Mutating a minibinder against an SRPBCC family protein

The target was an SRPBCC family protein from Actinomycetota: MAAAYSISRTDILDAPAAAIFAHLEDFHAWENWSPWEQVDPDMERRYSGAERGVGARYEWSGDTKAGSGSMEIVDAAAGRQVVIDLRFTKPIKGINPTTFTLTPLGPDSTEVTWHMTGRRGPFLRALSRLIKMDKILGEQFERGLASLGRAARTGPAPGQP

The starting design was a minibinder of 93 residues: SDDDEDDEAREEAEEPFIEALRRLAESGSTDPAAIRRAIEEMDRLIEKHGLDPESMANMLAIVALSPKVPEPIRAALEPEAERLEARARRLRQ

Here is the predicted structure of the unmutated complex.
């Protein structure tokens, strides 16, 4: 009997909301900040669908630590939110709706929440608790948010001349 | 809904394997024979339930990386994960 779970982390990034949004809505930009991209730099990456924004699609296939899966942006509000249909295929298959929510605090300061949900059966829930899976994923979110802030401060969004 | 049904059926088929893995990891066993028997049971469950060896190898590898799991168990799980991954590579060819 599967039950819902969530992982959510919030950080204040020293960058404008528009710059952060530009990095989130374009999967090519994820190479600059994503914690999973940093785990296996040689992983396979495939981009399809829209170049950015709603309908952009991304697939990755890495080693055991980076995993494999896909993402599609299914909703977006410019400078405020990106909603992603995230699906892991490895290490453990899952459907994990993901939302980034941006709250501008000033011209160069933005609160960002990375929120992911999913479902687990009781056996996988017990195994996940034993190996501290949610703690590990949350720490990856924290590192990713820090990197996202740095990327948004230091360069233009990918795909810009 | 179709994706939910497929995921639920797959997860249900994997439950005996996941539970066997959890029990081994939690057992604290240092007895090589007990650990081998647990691994053999997991192999039987893969065959019995038609489980994807690549997916099961990935679960073993994650558990083998956990510092919460005693070293004799981690040391036994690592080669088993490699065997299942090698089997999965052959099936893809």

Let us begin with the site. Binder helix 1 lay against a hydrophobic stretch of the target that included F123, A126, L127 and L130. Binder helix 3 covered the target's P91 and I92, with target lysines K65 and K90 nearby. Every structure and binding effect here was predicted by computation, and none was measured. Each variant was made from the best design so far, the incumbent, and compared with it.

1. A81L enlarged an alanine in binder helix 4 that had no stable contact with the target. Compared with the incumbent, it was predicted to reduce affinity. The variant could not be placed reliably on the target, so contacts offered no explanation. The larger side chain may have disturbed the binder's own packing.

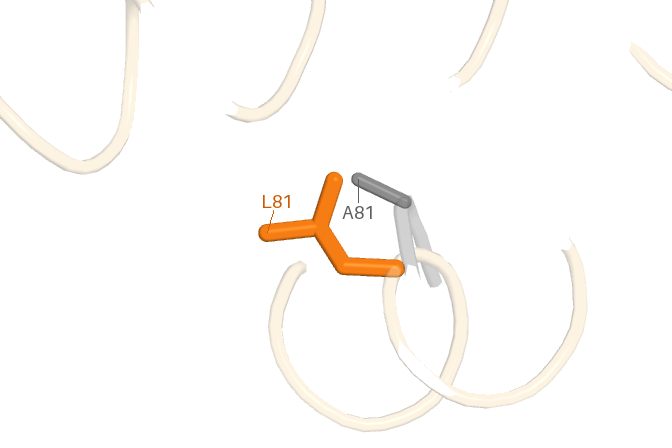
A81L laid onto the earlier design's pose, with the old side chain gray and the new one orange; target residues, blue in other close-ups, are too distant to be drawn. Dashes in these pictures mark polar contacts in a single prediction; a bond that most other predictions lack is treated as absent in the text.

2. I62V trimmed a helix 3 isoleucine that rested against target P91. The modelled interaction kept about the strength of the incumbent, which stayed in place. Valine touched the target's P91 and I131, while binder R22 lost contact with target L127. Perhaps the gain and the loss cancelled.

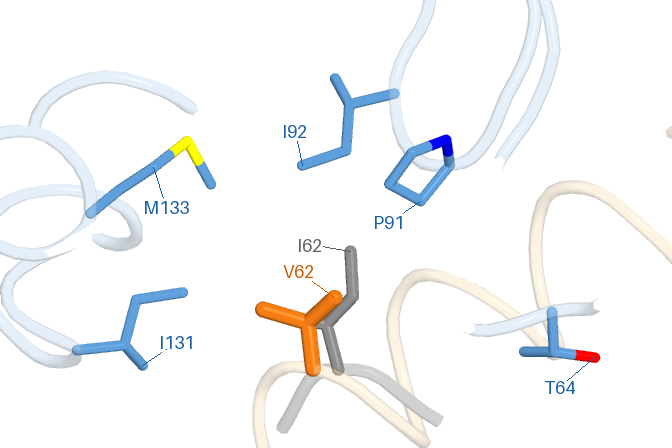
I62V with target residues T64, P91, I92, I131 and M133.

3. R10W replaced a helix 1 arginine that lay against target K93, bringing like charges together. In the prediction, the change seemed to hurt. No dependable binding arrangement emerged. Removing a repulsion sounds attractive, but any such benefit was apparently outweighed.

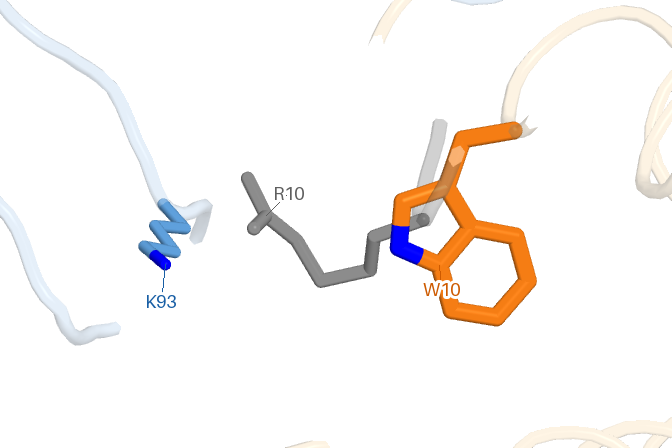
R10W laid onto the earlier design's pose, beside target K93.

4. E19L put leucine in place of a helix 1 glutamate that touched target F123. So, this variant versus the incumbent: it was expected to bind more weakly. Its position on the target was uncertain. Leucine usually suits an aromatic neighbour, so the glutamate may have mattered for its charge or polarity.

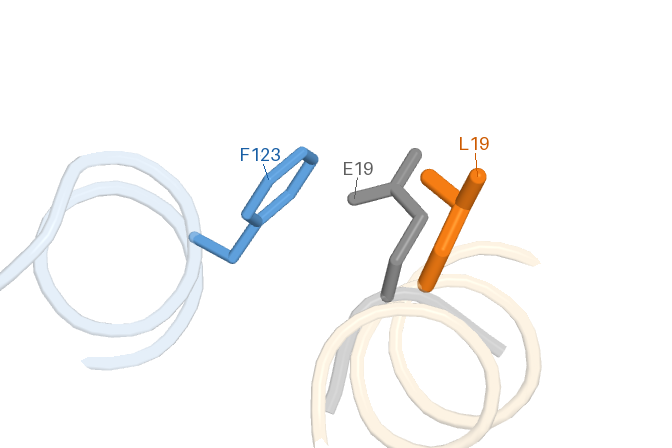
E19L with target F123.

5. R10A cut the binder arginine beside target K93 back to a methyl group. The computed verdict was an impaired binder, with no trustworthy set of contacts. Since both alanine and tryptophan fared worse, bulk alone was an unlikely cause. The arginine may have helped stabilize the acidic start of its own helix.

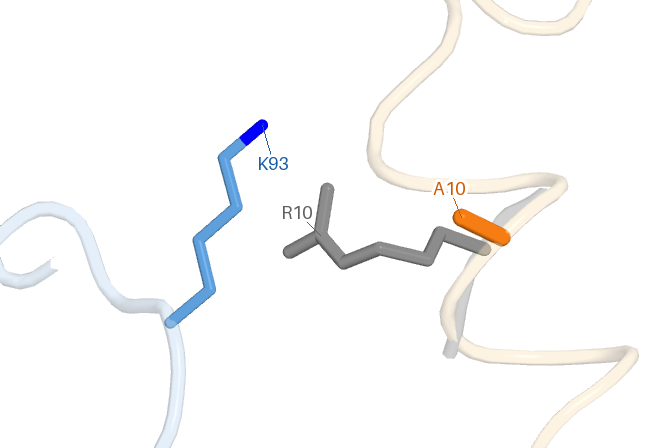
R10A laid onto the earlier design's pose, beside target K93.

6. S29P changed a serine in a binder loop that made no lasting contact with the target. The mutation was predicted to lower affinity, and the geometry of the complex was left in doubt. Proline restricts the backbone and might have distorted the loop, though no contact could confirm that.

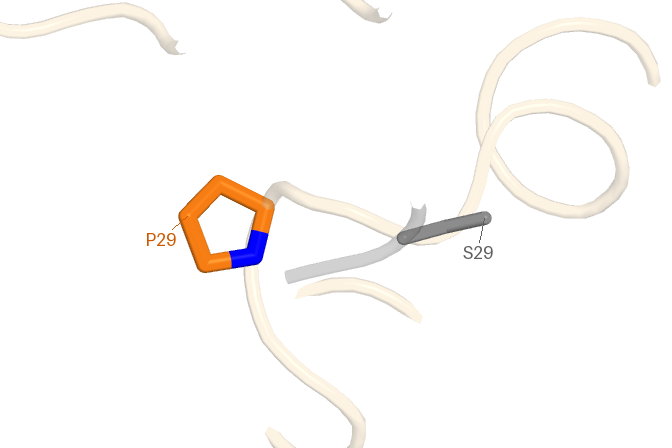
S29P laid onto the earlier design's pose, with no target residue near enough to draw.

7. N58D placed a negative charge in helix 3, where asparagine had leaned on the target's K90 and P91. The modelled interaction lost strength against the incumbent, and no clear binding mode remained. A nearby lysine was apparently not enough to favor aspartate. One possibility is that this position needed the amide's ability to donate a hydrogen bond.

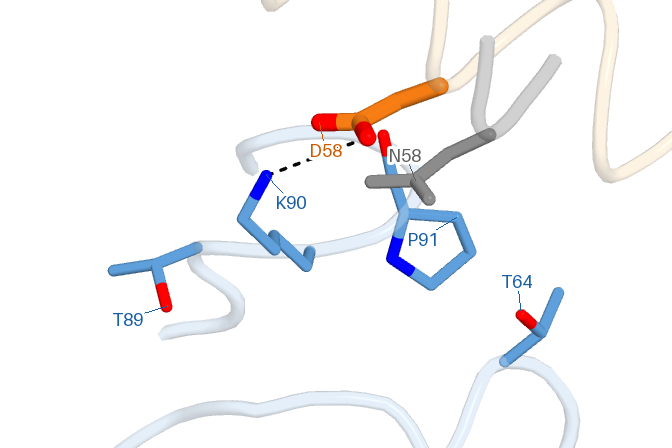
N58D with target residues T64, T89, K90 and P91.

8. E19M exchanged the binder glutamate next to target F123 for a flexible methionine. This change seemed to harm predicted binding, and the starting design remained the incumbent. As with leucine, the new contacts could not be trusted. Together, the two variants suggested that a hydrophobic side chain was a poor substitute here.

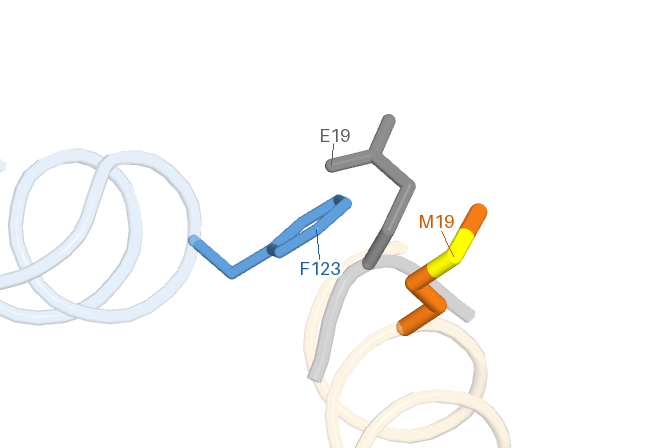
E19M with target F123.

9. R22I replaced a helix 1 arginine that lay across the target's A126 and L127. Set against the incumbent, the variant was predicted to bind far more tightly, and it became the new incumbent. Isoleucine kept both contacts and added target R129. The binder also shifted: its E11, E15 and I18 met target P122, its E15 left target F123, and its R10 no longer sat against target K93. A compact hydrophobic residue probably suited this patch better than a positive charge near R129, and relief of the repulsion at K93 may have contributed.

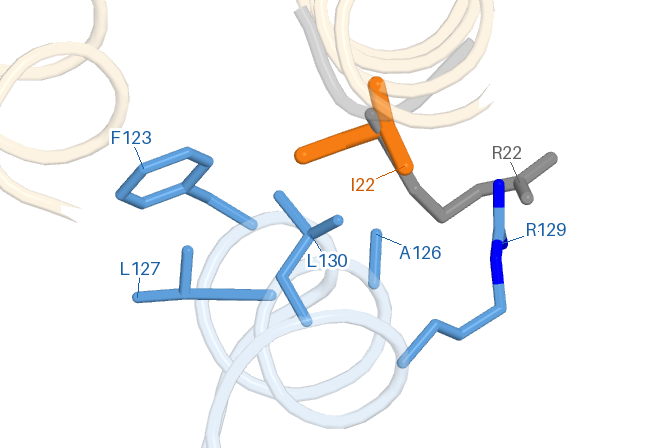
R22I with target residues F123, A126, L127, R129 and L130.

10. With R22I carried forward, N58W replaced a binder asparagine that now both touched target P91 and formed a hydrogen bond to its backbone. The verdict from the prediction was a poorer binder. Tryptophan contacted the target's T64 and P91, but the hydrogen bond was gone, and binder L65 lost its own contact with T64. The large ring apparently could not repay those losses.

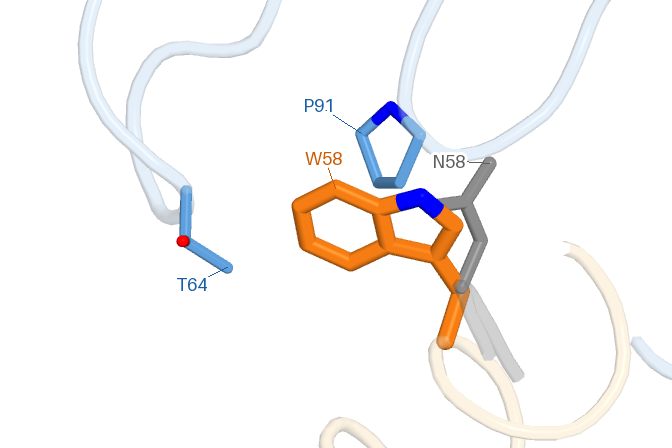
N58W with target residues T64 and P91.

11. E54Y substituted tyrosine for the helix 3 glutamate that formed a salt bridge with target K90. Relative to the incumbent, it was predicted to reduce affinity. Tyrosine found no consistent partner on the target, and binder L65 again parted from target T64. Loss of the charge pair was the simplest explanation.

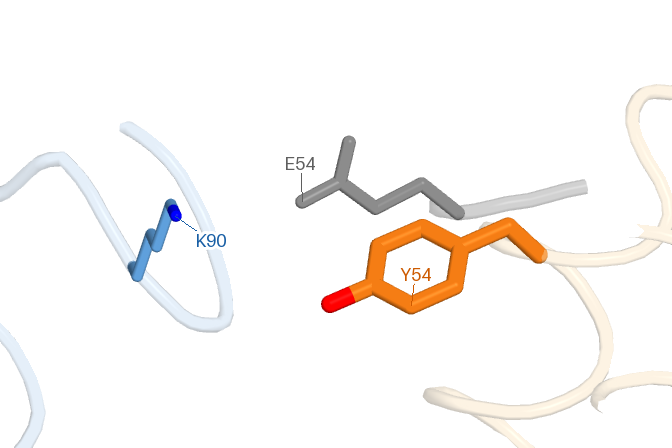
E54Y with target K90.

12. V63F enlarged a helix 3 valine that sat against target F123. The computed interaction was weaker than the incumbent's. Phenylalanine reached the target's F123, L127 and L130, but binder A25 lost target L130, and binder E26 no longer packed against target R129. The ring may have gained its contacts by wedging helix 1 away.

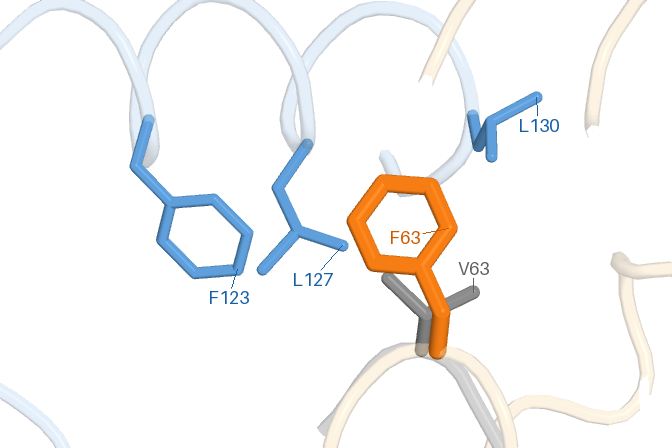
V63F with target residues F123, L127 and L130.

13. N58Q lengthened the binder side chain that hydrogen bonded to the backbone of target P91, while keeping its amide. So, how did it compare with the incumbent? It was expected to bind more weakly. Glutamine only grazed P91, and the hydrogen bond disappeared. Taken with aspartate and tryptophan, this suggested that the position needed both asparagine's amide and its short reach.

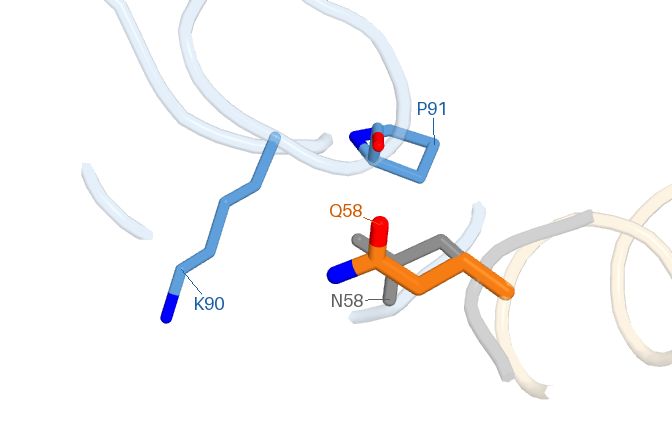
N58Q with target residues K90 and P91.

14. I62V, now on the R22I background, shortened a binder isoleucine that touched the target's P91, I92, F123 and L127. The computed verdict was an improved binder, and it became the incumbent. Valine gave up I92 and kept the others, which did not by itself explain the gain. Perhaps the smaller residue fitted the shifted interface with less strain. Recall that the same mutation had been about neutral in the starting design: its predicted effect depended on its surroundings.

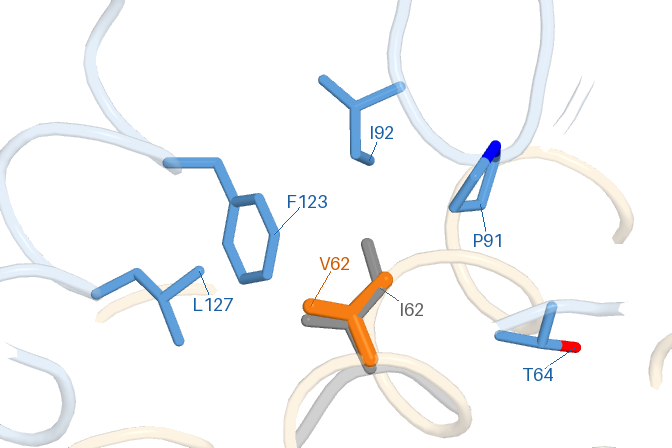
I62V with target residues T64, P91, I92, F123 and L127.

15. R23D reversed the charge of a helix 1 arginine that only brushed target R129. The change seemed to do little or nothing to predicted binding, and it was not kept. Aspartate did form a salt bridge with R129, but the cost of shedding water may have offset the attraction.

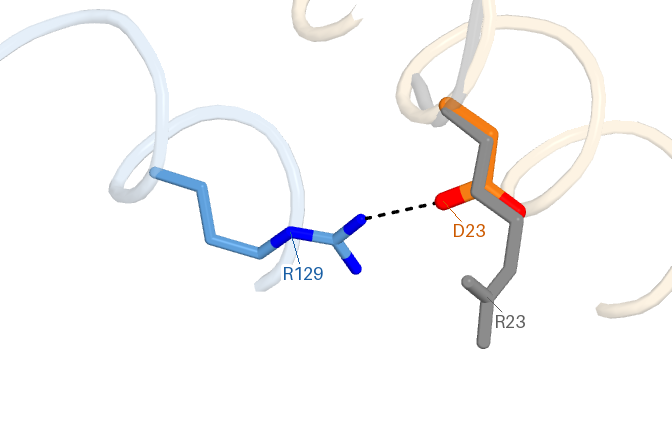
R23D with target R129.

The best design overall carried R22I and I62V. It was predicted to bind far better than the start, and its interface was modelled with confidence. Its sequence was: SDDDEDDEAREEAEEPFIEALIRLAESGSTDPAAIRRAIEEMDRLIEKHGLDPESMANMLAVVALSPKVPEPIRAALEPEAERLEARARRLRQ

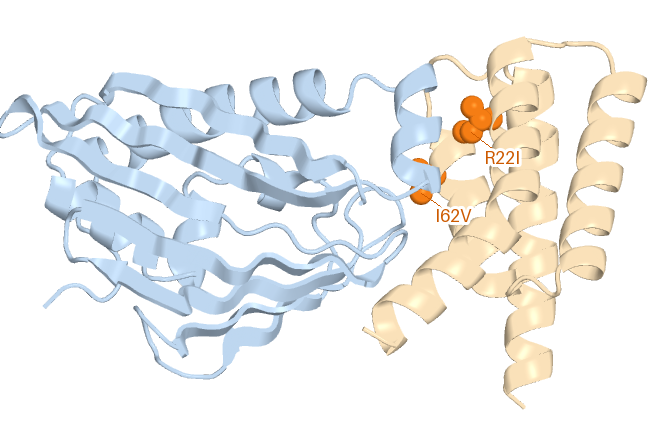
The whole final complex, with the target pale blue, the binder pale orange and the side chains changed by R22I and I62V as orange spheres.

So what did this target want from a binder? The predictions favored hydrophobic side chains of modest size at the centre. Binder I22 lay on the target's A126 and L127, and binder V62 spanned its P91, F123 and L127, while binder I18, M59 and V63 also gathered around F123. Beside that core, they favored asparagine at binder position 58, bonded to the backbone of target P91, and glutamate at 54, paired with target K90. Binder E19 and E26 both paired with target R129 in the final model, and a further acid at 23 brought no clear benefit.

The predictions argued against aromatic replacements at binder positions 54, 58 and 63, and against changing the length or charge of N58. In the starting design, they also disfavored leucine or methionine at 19, tryptophan or alanine at 10, and the remote mutations S29P and A81L. Overall, they favored a close fit over added bulk, with the polar contacts around the core left intact.